Engineer: The target is the [ribosomal protein bS18]-alanine N-acetyltransferase of Ruminococcus: MQQKVEIVPAAEADLPEILSLAKAAFPDPWTEQQFRQTMCCCYNRIWCARAAGEFCGYAAVSLAGDAVNLDDIAVAPAFRRQGIGRQLLDWAHRQFPENEFWLEVRESNAAAIALYESAGYRQVGFRKRYYRDPEEGAVLMTREVKKT

The starting binder is a nanobody: EVQLQASGGGLVQAGGSLRLSCAASGRTDSTYITAWFRQAPGKEREFVTAIDLLTGISSYTDSVKGRFTISRDNAKNTVYLEMNSLKPEDTAVYYCATSERGSWRGFGLGGYYDYWGQGTQVTVSS

A model of the two together, with the target as the first chain:
């Protein structure tokens, strides 16, 4: 059974929990300044997921032309394996139903790639030496939206 | 190590056009986004436009949408900025920059790019 969550726009009060999770989840996390700039920019969106008020995770996207880039998605360790990552991803897709989505993911991250494939993403490219600490390539994935 | 050379600036009348070039050399196979920034005298450097070198997806700051077009020629390792309908407010030194990160994260606004070219001056007279 999936954990029910409320997904809302991130506010400044959410930054400490977002920063803490990002530092734990990614070897090259956004800085506090980058998160603050993203929160003030009309081309970006950040959402938090909460279960009964408790922070569960976040997602961040950027608008680039007609595409939306999934910049970050992370779920707090205590809430993993409860479908929250998929709920955040589906939420982002519902906010931009007319846009294709793009993302990069570490080539070694089979679990994330499988999640994205289950959500309609396909692998379309590869970026050599994209990630650091450790150095690793990225799989480029896209989710297309057909228009009539 | 990537070196960037920005060129194509000049003096032009309002309503005119210019084409800027950003030629890349060195280890260009590990850079994925090229952007243009500009800085007017006494002002902070601001984001103008960027292009993803693999996908061709581009983004523009609001003040240049519809007037500026960014494009790429990957065979020449060169990115172009076609500037049309130029206004005096477009007067600035234009810089190109490139990133080893393919993400649009943060997203030109903070100047988070790994390599920067020297600027080329654009002057638009009324």
């Amino acid at each position: 059974m999936q954990q029910k969550v409320e997904i809302v726009p991130a506010a400044e009060a959410d930054l400490p929990e977002i920063l803490s999770l990002a530092k734990a989840a990614f070897p090259d996390p956004w800085t506090e300044q980058q998160f603050r700039q993203t929160m003030c920019c009309c081309y970006n969106r950040i959402w938090c997921a909460r279960a009964a008020g408790e922070f569960c995770g976040y997602a961040a996207v950027s608008l680039a032309g007609d595409a939306v880039n999934l910049d970050d998605i992370a779920v707090a360790p205590a809430f993993r394996r409860q479908g929250i990552g998929r709920q955040l991803l589906d939420w982002a897709h519902r906010q931009f139903p007319e846009n294709e989505f793009w993302l990069e993911v570490r080539e070694s991250n089979a679990a994330a790639i499988a999640l994205y494939e289950s959500a309609g993403y396909r692998q379309v490219g590869f970026r050599k030496r994209y990630y650091r600490d450790p150095e690793e390539g990225a799989v480029l994935m896209t989710r297309e939206v057909k228009k009539t | 190590e990537v070196q960037l050379q920005a060129s194509g600036g000049g003096l032009v009348q309002a309503g005119g056009s210019l084409r800027l070039s950003c030629a890349a050399s060195g280890r260009t196979d590990s850079t994925y986004i090229t952007a243009w920034f500009r800085q007017a005298p006494g002002k902070e450097r601001e984001f103008v436009t960027a292009i993803d070198l693999l996908t061709g997806i581009s983004s523009y700051t609001d003040s240049v949408k519809g007037r500026f077009t960014i494009s790429r020629d990957n065979a020449k390792n060169t990115v172009y900025l076609e500037m049309n309908s130029l206004k005096p407010e477009d007067t600035a030194v234009y810089y190109c920059a490139t990133s080893e990160r393919g993400s649009w994260r943060g997203f030109g606004l903070g100047g988070y790019y790994d390599y920067w070219g020297q600027g080329t001056q654009v002057t638009v007279s009324s």

How does it sit, numbering each chain sequentially?

Analyst: All structures and outcomes here are computed predictions, not measurements. In CDR1, D29 forms a salt bridge with target R129, and Y32 lies against target R127 and Y130. In CDR2, D52 pairs with target R127, while L54, T55 and I57 cover a nonpolar patch including target W102 and L140. In CDR3, R105 rests on target W30 and D71 and pairs with D72. This design is our first reference.

Engineer: How does Y32K with I57A look for binding?

Analyst: Poor; predicted binding deteriorates. The swaps remove a ring from target R127 and Y130 and trim the side chain covering target A64, A67 and W102. Lost packing may be responsible, but the variant cannot be placed reliably.

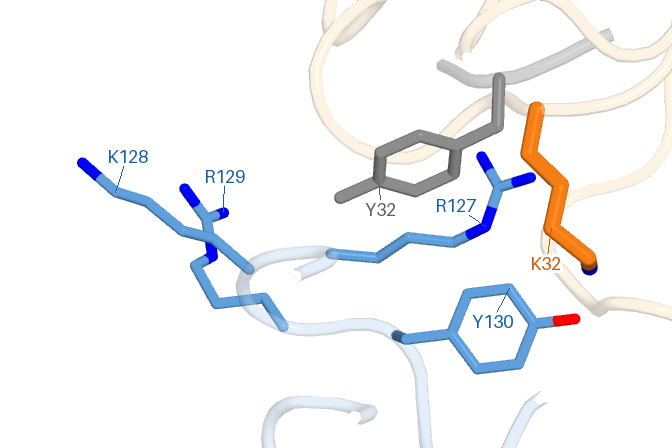
Y32K near target R127 to Y130, with the old side chain gray, the new one orange and target residues blue. Each close-up shows one of several predicted models, with close polar atoms joined by dashes; the text goes by what most predictions agree on, which may be fewer bonds.

Engineer: Is Y32K with T55V a better binder than the reference?

Analyst: No, they are predicted to be on par. K32 still lies along target R127 and Y130, and its new salt bridge to target E104 may offset repulsion from R127. V55 keeps target W102 and adds L140.

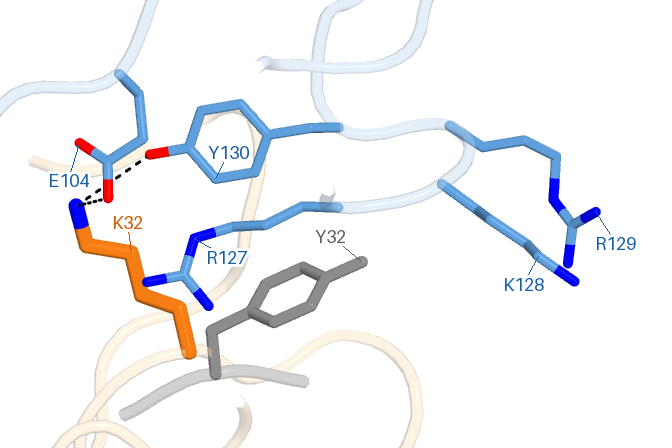
Y32K with target E104, R127 and Y130.

Engineer: Would D52K with L109Y hurt the binder's grip?

Analyst: Yes, it is expected to weaken binding. Lysine puts a positive charge where D52 paired with target R127, a plausible cost, while L109 in CDR3 had no stable partner. Without a trustworthy pose, the cause stays uncertain.

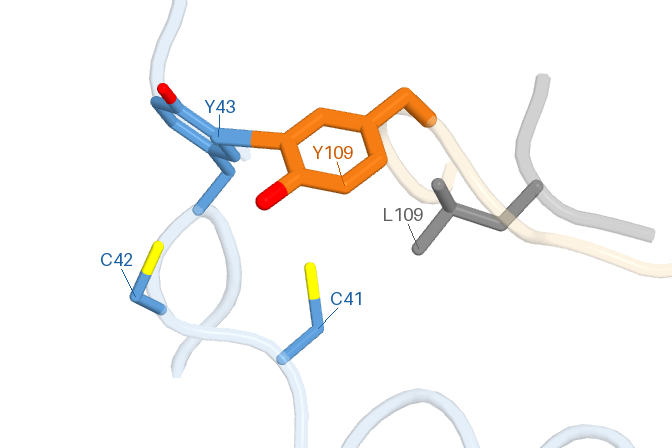
L109Y near target C41, C42 and Y43.

Engineer: Say we put F107Y and G110N into CDR3. Gain, loss or no real change?

Analyst: No real change is predicted. Both positions only grazed the target. Now Y107 hydrogen-bonds to target Q34 and N110 meets target C41, but the binder shifts and CDR2 loses some nonpolar contact, perhaps cancelling any benefit.

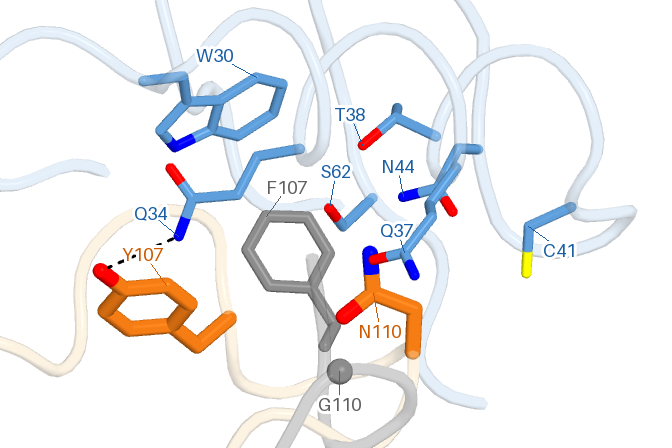
F107Y and G110N with target Q34, Q37 and C41.

Engineer: How do E100K and F107N look?

Analyst: Unremarkable, with modelled binding unchanged, though the pose moves. CDR3 position 100 has no lasting partner with either charge, and N107 gives up only faint contacts with target N44, S62 and D71.

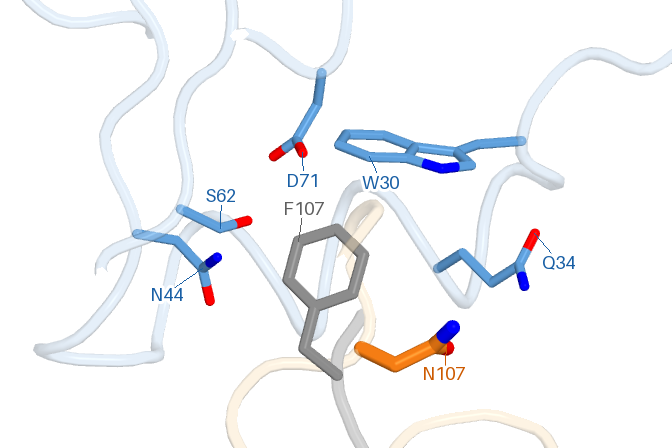
F107N near target N44, S62 and D71.

Engineer: Does D52E with S103Y beat the reference?

Analyst: No, predicted binding is similar. The longer acid preserves the salt bridge to target R127. In CDR3, position 103 goes from brushing target Y130 to backbone hydrogen bonds with target E104 and Y130, without evident benefit.

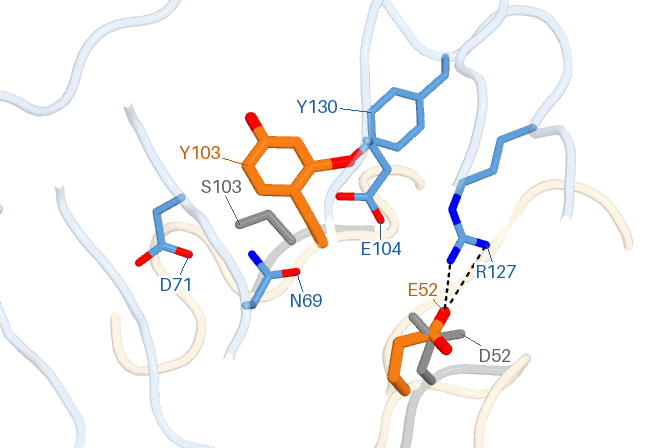
D52E and S103Y with target E104, R127 and Y130.

Engineer: Would T55I with G106S weaken the grip?

Analyst: No, it is expected to hold steady. Position 55 trades target W102 for L140, and CDR3's S106 stays marginal, as the glycine was. The pose shifts, pairing framework K65 with target D66 but shedding some CDR2 packing.

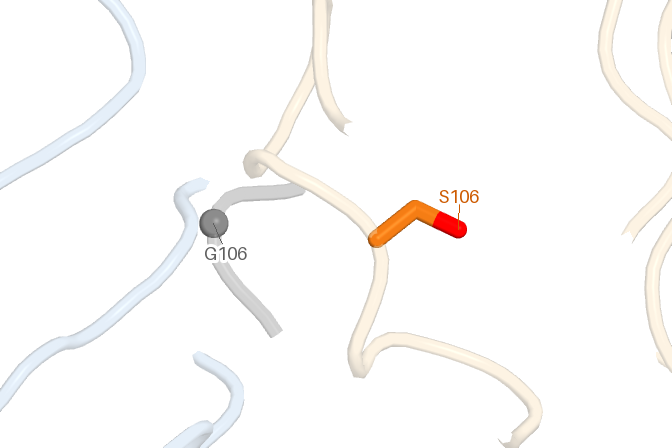
G106S, with the old binder overlaid on the new pose.

Engineer: Suppose we make E100V and S103Y. Gain, loss or neither?

Analyst: Neither, by prediction. V100 has no lasting partner, just like the glutamate. Y103 reaches target D28, P29 and W30 as well as the Y130 that serine brushed, but these touches seem too light to matter.

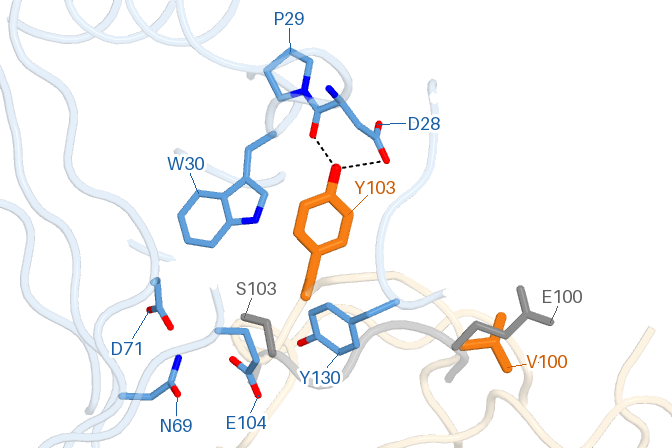
E100V and S103Y near target D28, P29, W30 and Y130.

Engineer: How does S58R with S103T look?

Analyst: Unremarkable; predicted binding is unchanged. CDR2 position 58 bonds to target G65 backbone to backbone, which probably explains why arginine is tolerated. T103 only skims target Y130, like the serine.

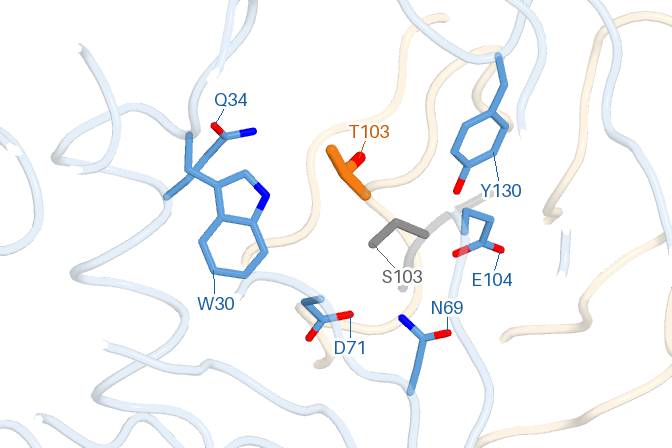
S103T near target E104 and Y130.

Engineer: Is D29S with G102H a better binder than the reference?

Analyst: No, computed binding is about the same. S29 loses the salt bridge to target R129, but binder R27 also stops crowding that like charge, which may compensate. In CDR3, position 102 remains peripheral, while R101 and W104 gain contact with target Y130 and E104, respectively.

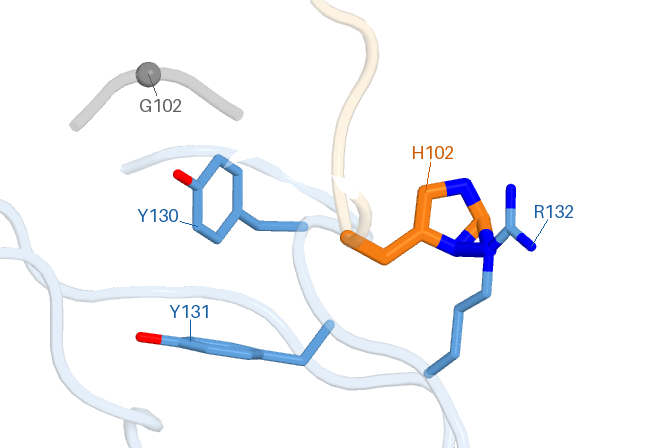
G102H near target Y130, Y131 and R132, with the old binder overlaid on the new pose.

Engineer: Would G106D with G110P hurt binding?

Analyst: No, it is predicted to hold. Both glycines were at the edge of the interface. D106 now hydrogen-bonds to target Q34 and P110 finds no stable partner, so that added bond seems insufficient in this pairing.

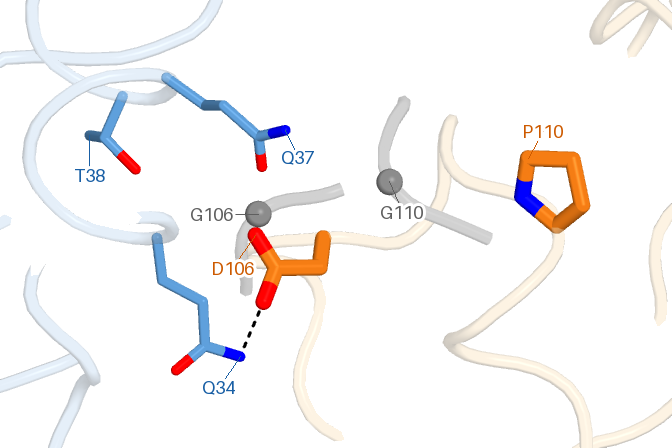
G106D and G110P with target Q34, Q37 and T38.

Engineer: Say we introduce D29E and R105H. Gain, loss or no real change?

Analyst: No real change is expected. E29 lets go of target R129, and H105 keeps target D71 but loses W30 and D72. The contacts don't explain why losing these salt bridges costs so little.

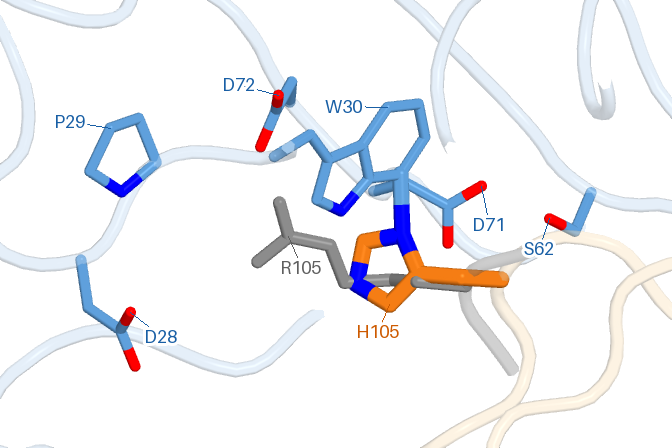
R105H with target W30, D71 and D72.

Engineer: How does T31I with G108E look?

Analyst: Very promising: predicted binding improves greatly, making this the reference. Unlike the unengaged glycine, E108 in CDR3 lies against target C41 and Y43 and hydrogen-bonds to N44. Binder F107 also settles on target Y43, and binder W104 gains a backbone hydrogen bond with target S62. CDR1 position 31 has no steady contact either way, so E108 looks the likelier contributor, though it isn't isolated.

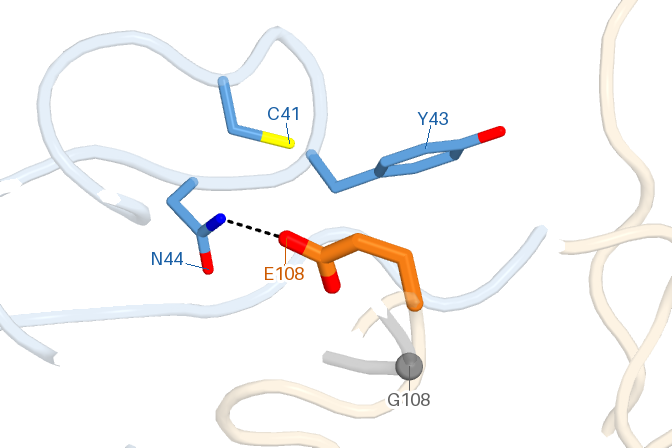
G108E with target C41, Y43 and N44.

Engineer: Is L53P with E108G better than the reference?

Analyst: No, it is predicted to be a far poorer binder. Glycine gives up target C41, Y43 and N44, the pose shifts, and binder F107 and W104 lose their recently gained contacts. That supports a role for a side chain at 108, although proline could also distort CDR2 without touching the target.

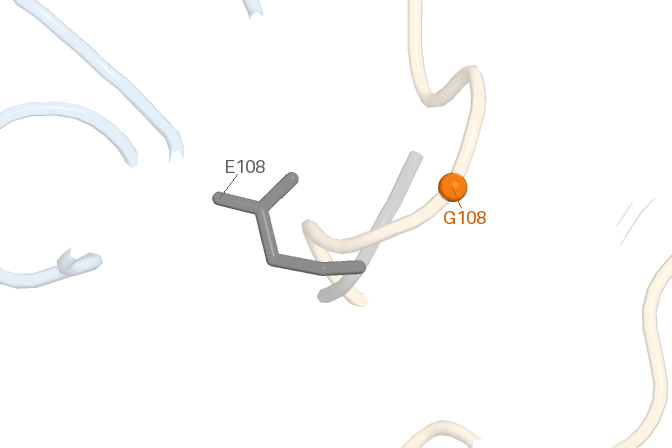
E108G, with the old binder overlaid on the new pose.

Engineer: Would S58N with E108Y hurt the grip?

Analyst: No, it is expected to improve it, and this variant becomes the reference, retaining I31. Y108 keeps the glutamate's contacts and also presses against target N44, suggesting that a ring with a hydroxyl suits this partly polar patch. N58 only brushes target A64 and G65, as serine did. In CDR3, R101 and Y112 gain packing against target R132 and Q34, respectively.

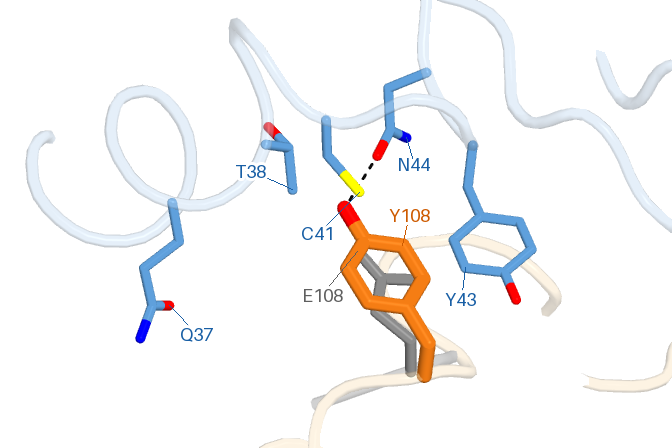
E108Y with target C41, Y43 and N44.

Engineer: Suppose we make D29W and F107L. Gain, loss or neither?

Analyst: A large predicted loss. W29 touches target R129 but cannot form the salt bridge, L107 leaves target Y43, and binder Y108 loses target C41 and N44. Earlier variants tolerated losing that bridge, so disturbance of CDR3 seems the likelier cause.

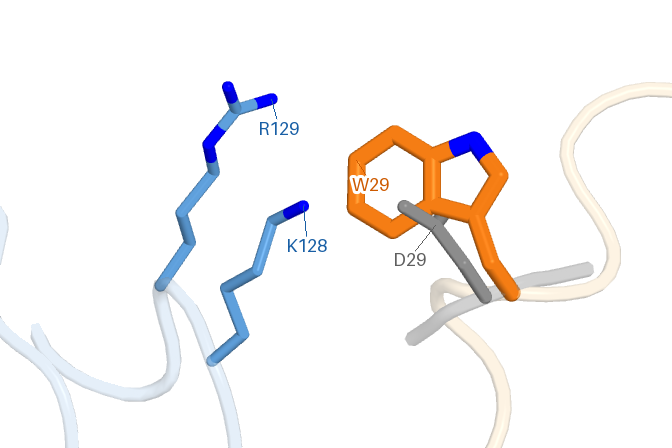
D29W with target K128 and R129.

Engineer: How does R105I with F107W look?

Analyst: Very poor; modelled binding weakens greatly. I105 keeps target W30 and D71 and gains backbone hydrogen bonds, but cannot pair with target D72. W107 moves from target Y43 to A64, and binder Y108 loses its hydrogen bond to target N44. Both positions tolerated other swaps in the starting design, so the loop's present fit may be more demanding.

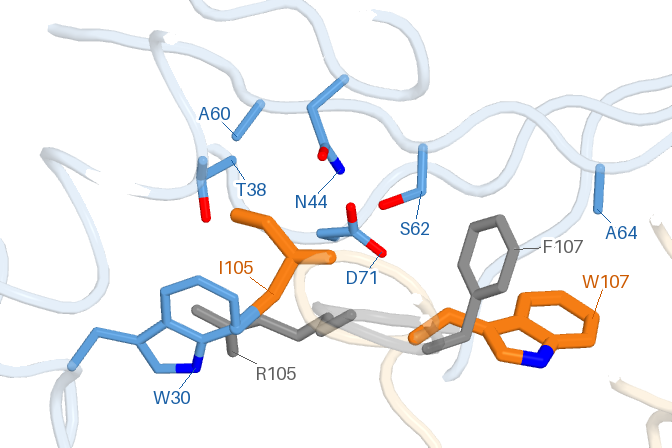
R105I and F107W with target W30, N44, A64 and D71.

Engineer: Does N58W with Y112G beat the reference?

Analyst: No, computed binding declines. Position 58 still only grazes target A64 and G65, whereas G112 loses the tyrosine's packing and hydrogen bond with target Q34, the more plausible cost.

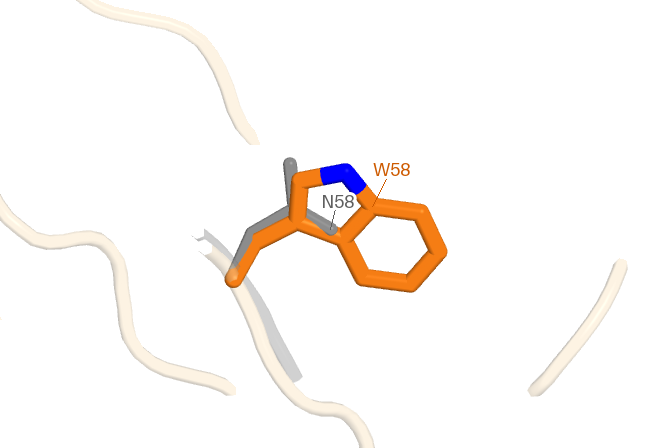
N58W on the binder.

Engineer: Which design is best overall?

Analyst: The one carrying T31I, S58N and G108Y, predicted to bind far better than the start, with a confidently modelled interface: EVQLQASGGGLVQAGGSLRLSCAASGRTDSIYITAWFRQAPGKEREFVTAIDLLTGINSYTDSVKGRFTISRDNAKNTVYLEMNSLKPEDTAVYYCATSERGSWRGFYLGGYYDYWGQGTQVTVSS

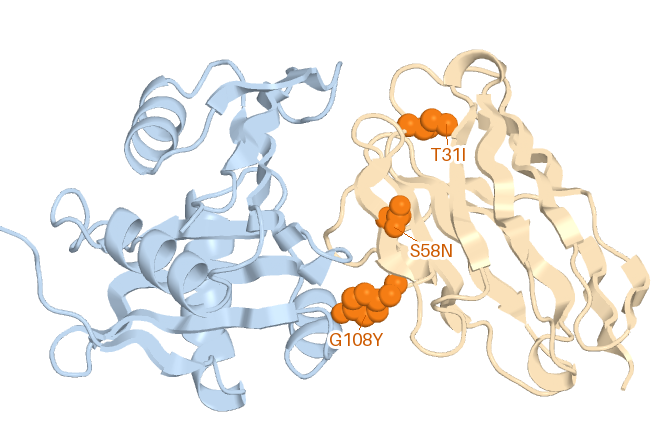
The final complex, target pale blue and binder pale orange, with side chains that differ from the start as orange spheres.

Engineer: What does this target want from a binder?

Analyst: The predictions favor a CDR3 seated on target C41, Y43 and N44. That means a side chain at binder 108 that both packs and hydrogen-bonds, preferably tyrosine, with phenylalanine beside it at 107. They also favor keeping binder R105 by target D71 and D72, and binder Y112 on target Q34. Elsewhere in the binder, they favor an acid at 52 facing target R127, a long or aromatic side chain at 32 and nonpolar bulk at 57.

They argue against glycine at binder 108 or 112, lysine at 52, alanine at 57, and replacing F107 once Y108 is seated. The swaps all came in pairs, so each single-position preference remains an inference.